# Reading an antibody interface on a bacterial GIY-YIG protein

The surface this antibody Fv covers runs across several strands of a bacterial GIY-YIG domain-containing protein and onto two helices, mixing aromatic and aliphatic side chains with polar groups. All structures and outcomes here are computational, predicted by a model rather than measured in an experiment.

Target: MHYLYIIYSTRLDRYYIGACKDILQRLRRHNSQHRGFTGKADDWHLVYHEAITSKTAAMAREREIKSWKSRRMVENLIAGT

Starting design: VH: EVQLVQSGAEVKKPGASVKVSCKASGYDFTDYPIHWVRQAPGQGLEWIGGIIFFIGKAIYRRKFQGRVTMTADTSTSTVYMELSSLRSEDTAVYYCAREDNFSFDYWGQGTLVTVSS VL: DVQVTQSPSSLSASVGDRVTITCRSSQSINDPVALLLTSWYLHKPGKAPQLLIYELSNRASGVPDRFSGSGSGTDFTLTISSLQPEDFATYYCMQPLKLRYTFGQGTKVEIK

Backbone model:
Amino acid sequence: MHYLYIIYSTRLDRYYIGACKDILQRLRRHNSQHRGFTGKADDWHLVYHEAITSKTAAMAREREIKSWKSRRMVENLIAGT
Amino acid sequence: EVQLVQSGAEVKKPGASVKVSCKASGYDFTDYPIHWVRQAPGQGLEWIGGIIFFIGKAIYRRKFQGRVTMTADTSTSTVYMELSSLRSEDTAVYYCAREDNFSFDYWGQGTLVTVSS
Amino acid sequence: DVQVTQSPSSLSASVGDRVTITCRSSQSINDPVALLLTSWYLHKPGKAPQLLIYELSNRASGVPDRFSGSGSGTDFTLTISSLQPEDFATYYCMQPLKLRYTFGQGTKVEIK
Repeated sequence: MHYLYIIYSTRLDRYYIGACKDILQRLRRHNSQHRGFTGKADDWHLVYHEAITSKTAAMAREREIKSWKSRRMVENLIAGT
Repeated sequence: EVQLVQSGAEVKKPGASVKVSCKASGYDFTDYPIHWVRQAPGQGLEWIGGIIFFIGKAIYRRKFQGRVTMTADTSTSTVYMELSSLRSEDTAVYYCAREDNFSFDYWGQGTLVTVSS
Repeated sequence: DVQVTQSPSSLSASVGDRVTITCRSSQSINDPVALLLTSWYLHKPGKAPQLLIYELSNRASGVPDRFSGSGSGTDFTLTISSLQPEDFATYYCMQPLKLRYTFGQGTKVEIK
């Protein structure tokens, strides 16, 4: 089982979109101090996920959502509208 | 200390509206979603909806879509739930609750809304 | 919307008994994240509900260690290892999915 996920940082007021096999392990990594985009905050929390049986499909879903380049569209997805 | 304090009991007639308030204190108000949950006499807990501050939207259970509105006033750290077109089956205790990461860790004391002719 | 079926609807037990309450999700696809986000609540008449268990198996602050949560697949359980007089109450599970939240129907635990 793979997942498309979206996390949010209140401190940064930013979303991050990713794909993985283990969301909770990945969330712990995002909340650690590191050099990547998400390492600038330690308050990331999960706001959305989709369970996807194929790694290829999960990565394609991730690319699709990132391609929107639209915070409003991401927020509409999270809210189910 | 985190506290959620709700407005007092209400008695309404069928077809009216009710607006219940929930004042939060002891934490950064917009850092956590606030939800509304009710319990009708002899029934279980039922989620109504919630305000998700970080996306700027309220999310409602589908059966309440169209008759519930949830709003917030950040200057007073208060959320409101307005339920319209009241029916006798809307008689319930209404709770507000703070969400931390998909669970409800702090709850208001409850507000009894009675709908009777 | 997800439906959550909770069983039993009520039970009677003596102080010291082991009590197990089960919820089952109507999820058509096994979703381990949806399972891991489940929580359990205690509710007594005239009081607000109280969080007992969050993220499937973590006890909330101040909750005694006789309460435990577990689960697999679509099933998740609350266990009270040795029932105490203060534990008679109604218990609810809850499962979130896509920012919508579903409670089980509740289990009333009565002391014999």

Numbering is sequential along each chain. Binder residues carry VH or VL, and unprefixed residues belong to the target. Each trial modifies the working design, the best variant up to that point.

## 1. VL D31->I / VL V33->F / VL L97->Q

Problem: In CDR-L1, VL D31 hydrogen-bonds to H49 and touches A51, while VL V33 meets Y3, I23 and H49. VL L97 in CDR-L3 grazes H49. What happens when all three change?

Solution: The calculation disfavors the set. With no reliable pose, the contacts cannot explain why.

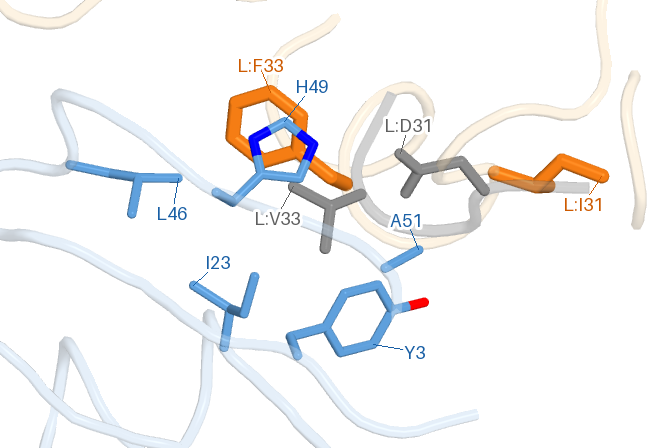
VL V33->F / VL D31->I near Y3, I23, H49 and A51, with old side chains gray, new ones orange and target residues blue. In every panel, a dashed line is a polar contact in that particular model; the text goes by what most predictions agree on, which may be fewer bonds.

## 2. VH I55->R / VL D31->L / VL R100->L

Problem: VH I55 in CDR-H2 rests against Y15, E75, I78 and A79. VL D31 bonds to H49, and VL R100 in CDR-L3 skims A79 and G80. Does redistributing charge help?

Solution: These mutations are predicted to destabilize the complex. The pose is uncertain, leaving the cause open.

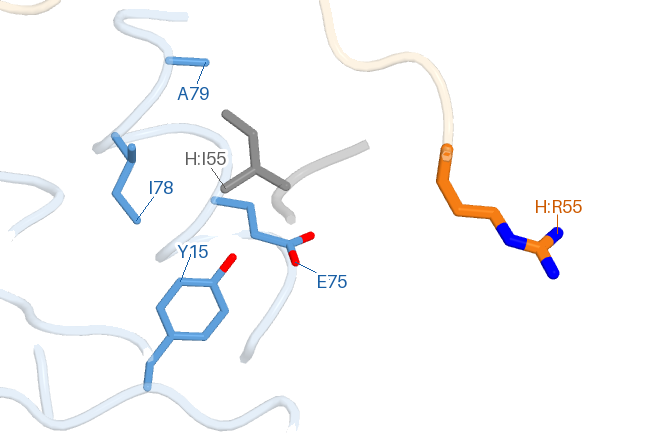
VH I55->R, overlaid on the earlier pose, beside Y15, E75, I78 and A79.

## 3. VH I59->V

Problem: VH I59 in CDR-H2 touches A79. Does one carbon fewer matter?

Solution: The prediction is essentially unchanged, and isoleucine stays. Valine still reaches A79, suggesting that either branched side chain suffices.

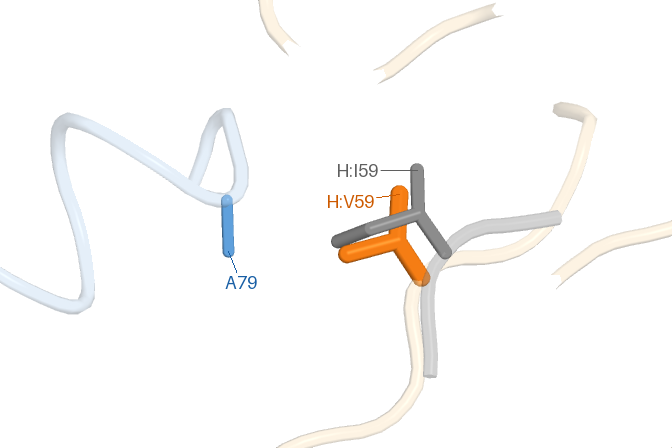
VH I59->V beside A79.

## 4. VH K57->R

Problem: VH K57 in CDR-H2 lies against helix residues E75 and A79 and hydrogen-bonds to N76. Are two positive side chains interchangeable?

Solution: Arginine is favored by the calculation and enters the working design. It touches A79 and bonds to both N76 and T81, so its broad guanidinium group probably helps. Nearby, VH F54 gains packing with Y15, while VH I55 loses Y15 and I78.

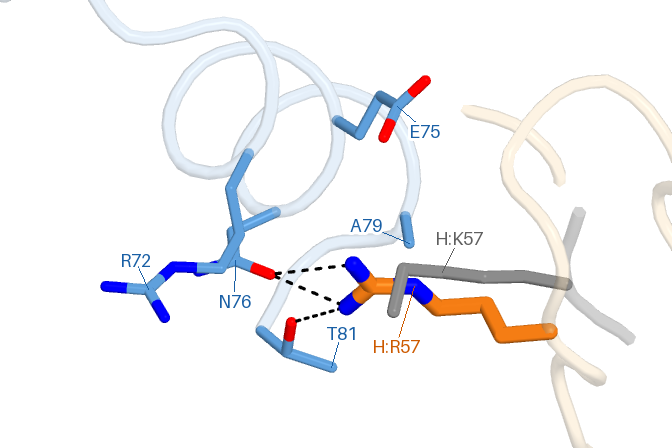
VH K57->R with E75, N76, A79 and T81.

## 5. VH R57->T

Problem: VH R57 reaches N76, A79 and T81. How does a short polar residue compare?

Solution: Threonine is predicted to destabilize the complex. It only brushes A79 and makes neither hydrogen bond, presumably for lack of reach.

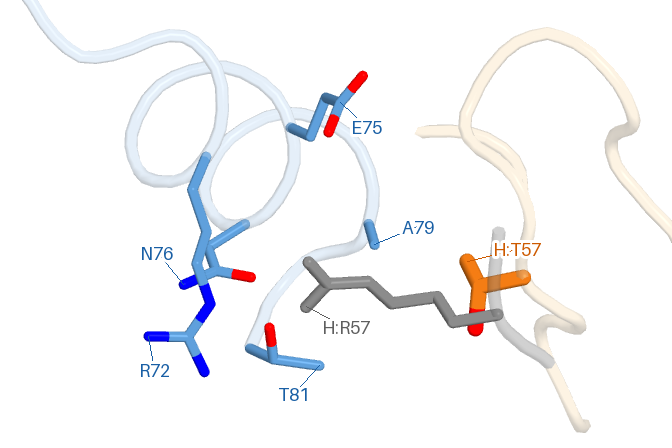
VH R57->T with N76, A79 and T81.

## 6. VL V33->F

Problem: VL V33 sits among Y3, I23 and H49. What does phenylalanine do on its own?

Solution: The calculation strongly favors it, and it is kept. It retains those partners, adds L24 and L46, and forms a backbone hydrogen bond with Y3, although VH F54 loses its bond to Y15. The ring likely fills hydrophobic space that valine leaves open. Trial 1 includes this same mutation, showing how companions can mask a benefit.

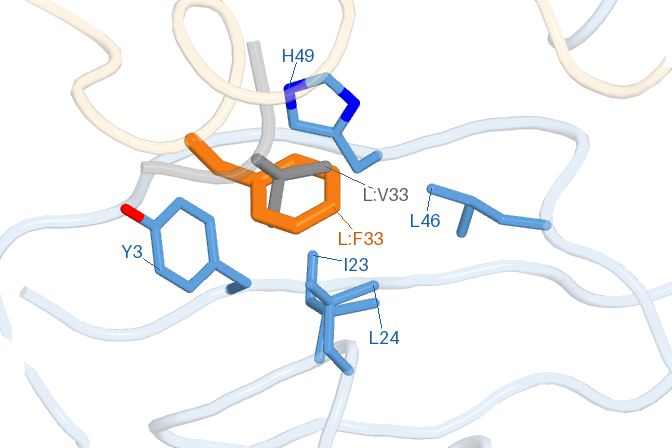
VL V33->F among Y3, I23, L24, L46 and H49.

## 7. VH N101->E / VL N30->L

Problem: VH N101 in CDR-H3 has no lasting target contact, and VL N30 in CDR-L1 grazes M1 and A51. How much do they matter?

Solution: The pair is strongly disfavored. Neither gains a partner, yet the pose shifts: VH F54 leaves Y8 and Y15 for T10 and H45. Local contacts do not explain the movement.

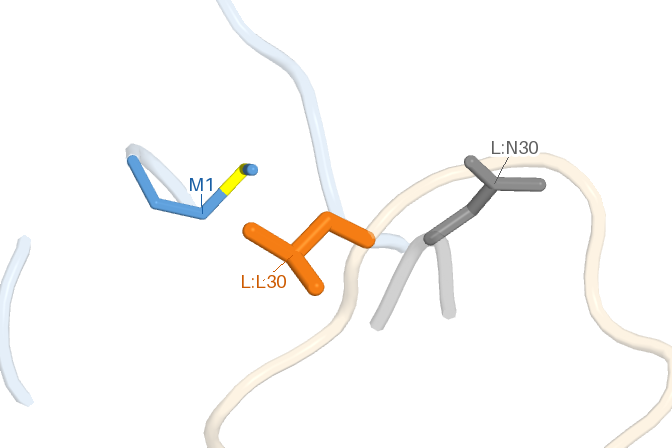
VL N30->L near M1.

## 8. VH F102->Q / VL K98->N

Problem: VH F102 in CDR-H3 covers L46 and V47, and VL K98 in CDR-L3 meets Y48 and G80. What do two amides offer?

Solution: Together they are predicted to stabilize the complex, and both carry forward. VH Q102 scarcely reaches L46, but VL N98 keeps Y48 and hydrogen-bonds to the H49 backbone. VH F54 also regains its bond to Y15. These bonds may outweigh the lost packing, though neither mutation is tested alone.

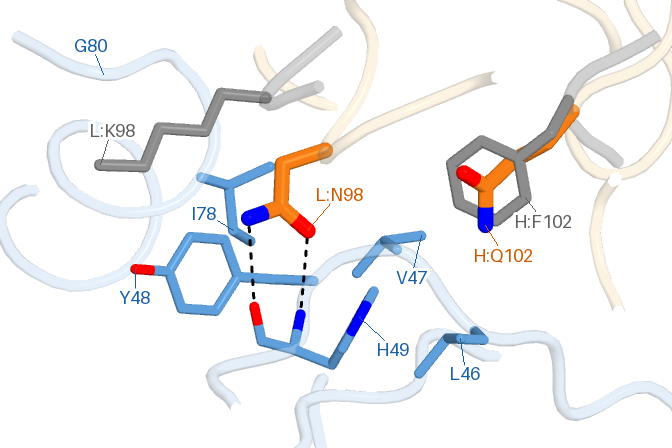
VL K98->N / VH F102->Q with L46, V47, Y48, H49 and G80.

## 9. VH E99->S / VL F33->L

Problem: VH E99 in CDR-H3 lacks a steady target partner, while VL F33 contacts Y3, I23, L24, L46 and H49. Will smaller residues serve?

Solution: The calculation disfavors them. VL L33 keeps every partner except L46. Its shorter reach is a plausible cause, but the VH mutation may contribute.

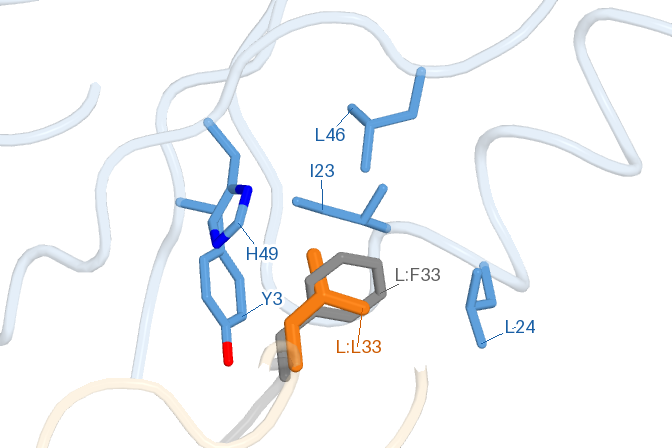
VL F33->L among Y3, I23, L24, L46 and H49.

## 10. VH F54->Y

Problem: VH F54 in CDR-H2 nestles against Y8, Y15 and V47, with a backbone hydrogen bond to Y15. What does one added hydroxyl do?

Solution: A large destabilization is predicted. Tyrosine retains Y8 and V47 but loses Y15, and VH R57 loses its bond to T81. The polar hydroxyl may fit poorly among these strand residues.

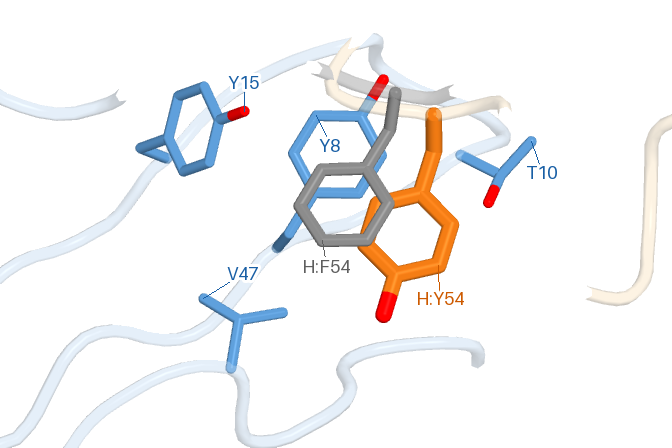
VH F54->Y with Y8, T10, Y15 and V47.

## 11. VH I55->L / VH S103->K / VL Y101->F

Problem: VH I55 touches E75 and A79. Neither VH S103 in CDR-H3 nor VL Y101 in CDR-L3 steadily contacts the target. How does this combination fare?

Solution: It is favored, and all three join the working design. VH L55 adds I78, VH R57 gains packing with A79, and the other two mutated residues still lack steady contacts. Leucine's branching may suit the helix better, though its contribution is not isolated.

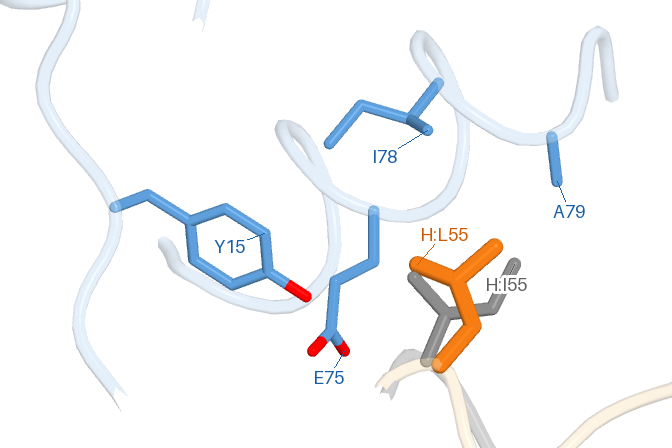
VH I55->L beside Y15, E75, I78 and A79.

## 12. VL D31->L / VL L99->V

Problem: VL D31 lies against H49 and A51, hydrogen-bonding to the histidine. VL L99 in CDR-L3 touches I78. What follows from replacing both?

Solution: The calculation strongly disfavors the pair. VL V99 keeps I78, whereas VL L31 has no steady partner. Losing aspartate's hydrogen bond and packing seems the likelier cause.

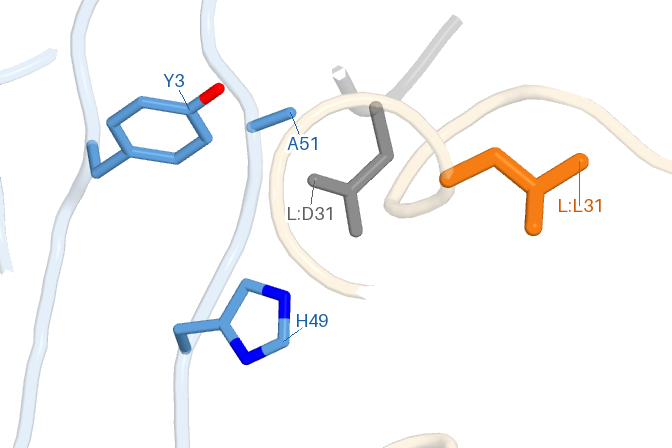
VL D31->L near Y3, H49 and A51.

## 13. VH R57->Y / VL D31->A / VL P32->E

Problem: VH R57 engages N76 and A79, VL D31 engages H49 and A51, and neighboring VL P32 touches M1. How does the interface respond?

Solution: The set is predicted to destabilize the complex greatly. Both hydrogen bonds, to N76 and H49, vanish, and the new residues make glancing contacts at most. The pose shifts, perhaps because both chains lose a polar anchor.

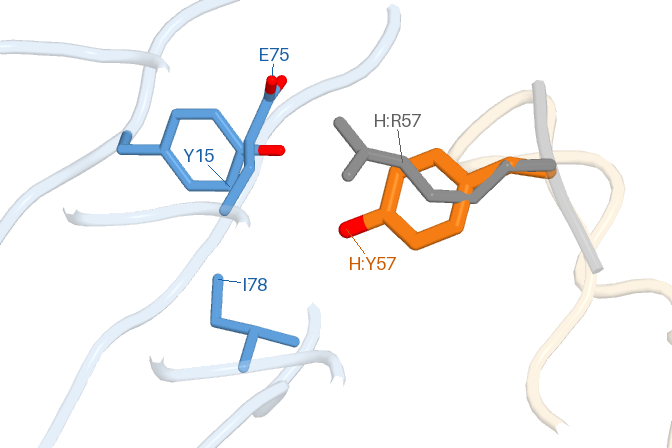
VH R57->Y near Y15, E75 and I78, with the old binder overlaid on the new pose.

## 14. VH F54->I

Problem: VH F54 spans Y8, Y15 and V47. Can an aliphatic side chain do the same?

Solution: Isoleucine is disfavored by the calculation. Only Y8 remains in contact. Taken with tyrosine's result, this suggests a preference for a flat, wholly nonpolar ring.

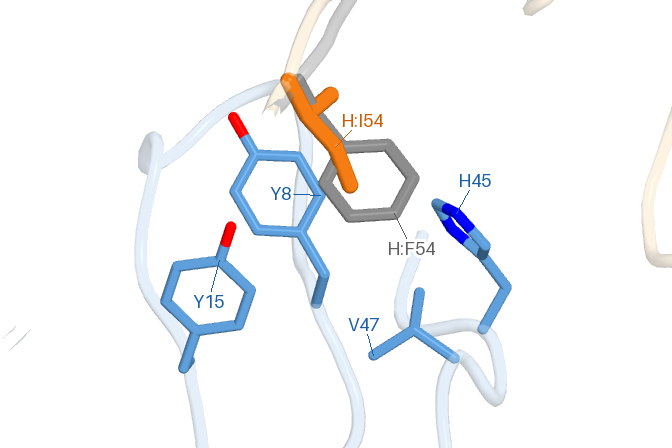
VH F54->I with Y8, Y15, H45 and V47.

## 15. VH N101->Q

Problem: VH N101 now brushes H45. What does a longer amide bring?

Solution: The calculation sees little difference, so asparagine stays. Glutamine packs against H45, but that contact apparently adds little.

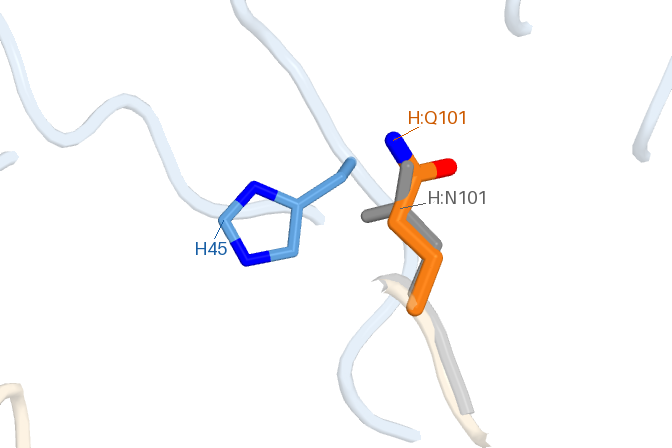
VH N101->Q beside H45.

## 16. VL F33->V

Problem: VL F33 still meets Y3, I23, L24, L46 and H49. With other mutations in place, is valine enough?

Solution: The reversal is predicted to destabilize the complex. Valine loses L24, L46 and the backbone bond with Y3, and VL L99 loses I78. Again, the ring's reach appears to matter.

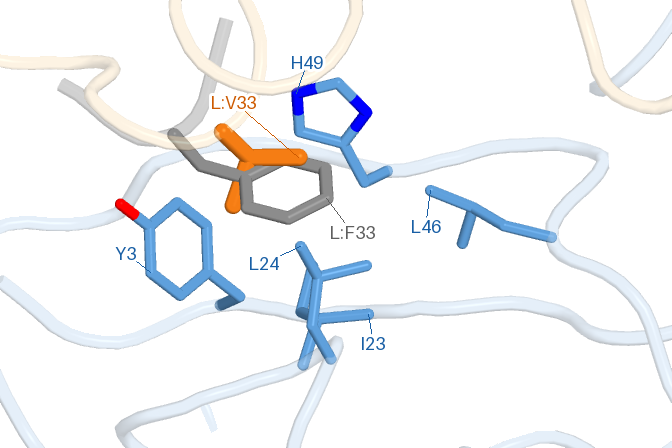
VL F33->V among Y3, I23, L24, L46 and H49.

## 17. VH L55->H / VL D31->L / VL R100->V

Problem: VH L55 covers E75, I78 and A79. VL D31 hydrogen-bonds to H49, and VL R100 now bonds to the A79 backbone. What comes of reversing their polar and nonpolar characters?

Solution: The calculation strongly disfavors this set. No dependable pose emerges, so the cost cannot be traced to particular contacts.

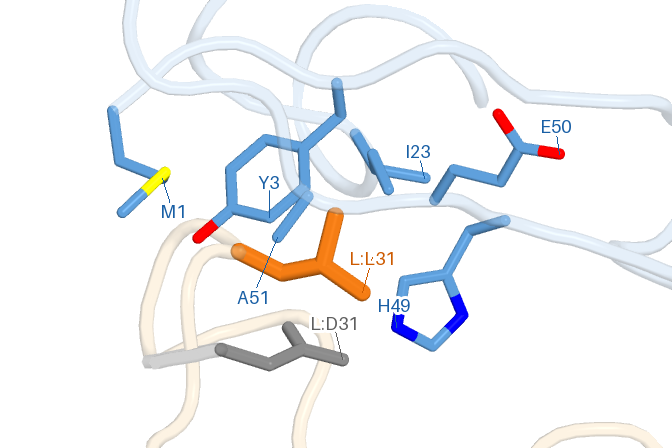
VL D31->L, overlaid on the earlier pose, near Y3, H49 and A51.

## 18. VH L55->Y / VL F33->I

Problem: VH L55 rests on E75, I78 and A79, while VL F33 spans Y3, I23, L24, L46 and H49. What if one site gains a ring and the other loses one?

Solution: The predicted destabilization is large. VL I33 loses L24 and L46. VH Y55 contacts Y8, Y15, V47 and I78, while VH F54 gives up the first three. Tyrosine seems to compete with its neighbor, and neither its hydrogen bond to Y15 nor a new salt bridge between VH R57 and E75 rescues the pair.

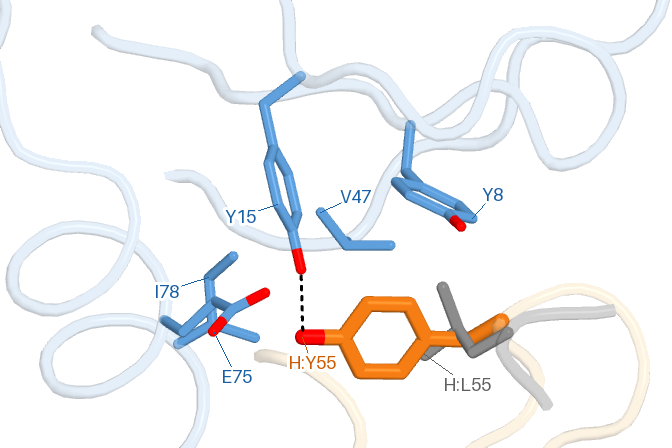
VH L55->Y near Y8, Y15, V47 and I78, with the old binder overlaid on the new pose.

## What this target asks of a binder

The best variant is the working design from trial 11, strongly favored over the start by the calculation and modelled with confidence. It carries VH I55->L / VH K57->R / VH F102->Q / VH S103->K / VL V33->F / VL K98->N / VL Y101->F.

Final design: VH: EVQLVQSGAEVKKPGASVKVSCKASGYDFTDYPIHWVRQAPGQGLEWIGGIIFFLGRAIYRRKFQGRVTMTADTSTSTVYMELSSLRSEDTAVYYCAREDNQKFDYWGQGTLVTVSS VL: DVQVTQSPSSLSASVGDRVTITCRSSQSINDPFALLLTSWYLHKPGKAPQLLIYELSNRASGVPDRFSGSGSGTDFTLTISSLQPEDFATYYCMQPLNLRFTFGQGTKVEIK

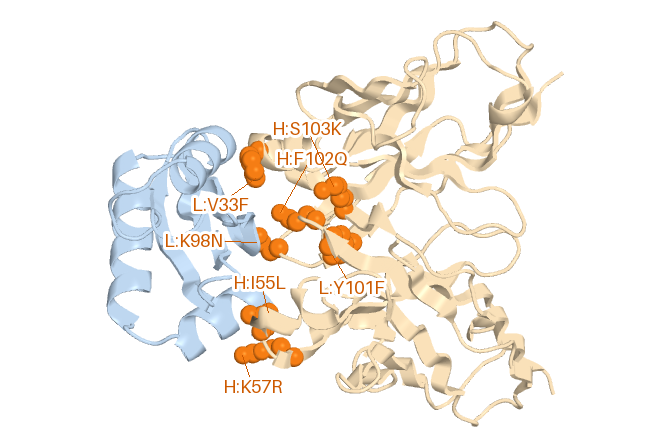
The final complex, with the target pale blue, the binder pale orange and side chains that differ from the start as orange spheres.

The predictions favor two phenylalanine anchors: VL F33 among Y3, I23, L24, L46 and H49, and VH F54 against Y8, Y15 and V47. Along the target's last helix, they favor aliphatic packing on I78 and A79, supplied by VH L55, VH I59 and VL L99, plus a long hydrogen-bond donor, VH R57, reaching N76. Short polar residues, VL D31 and VL N98, appear to suit H49, though that evidence comes only from combined mutations.

The predictions argue against shrinking either anchor, adding a hydroxyl to VH F54 or putting a short residue at VH 57. Every combination that removes VL D31, or places arginine, histidine or tyrosine at VH 55, is also disfavored. Even residues with little target contact deserve care, since changing them can move the modelled pose.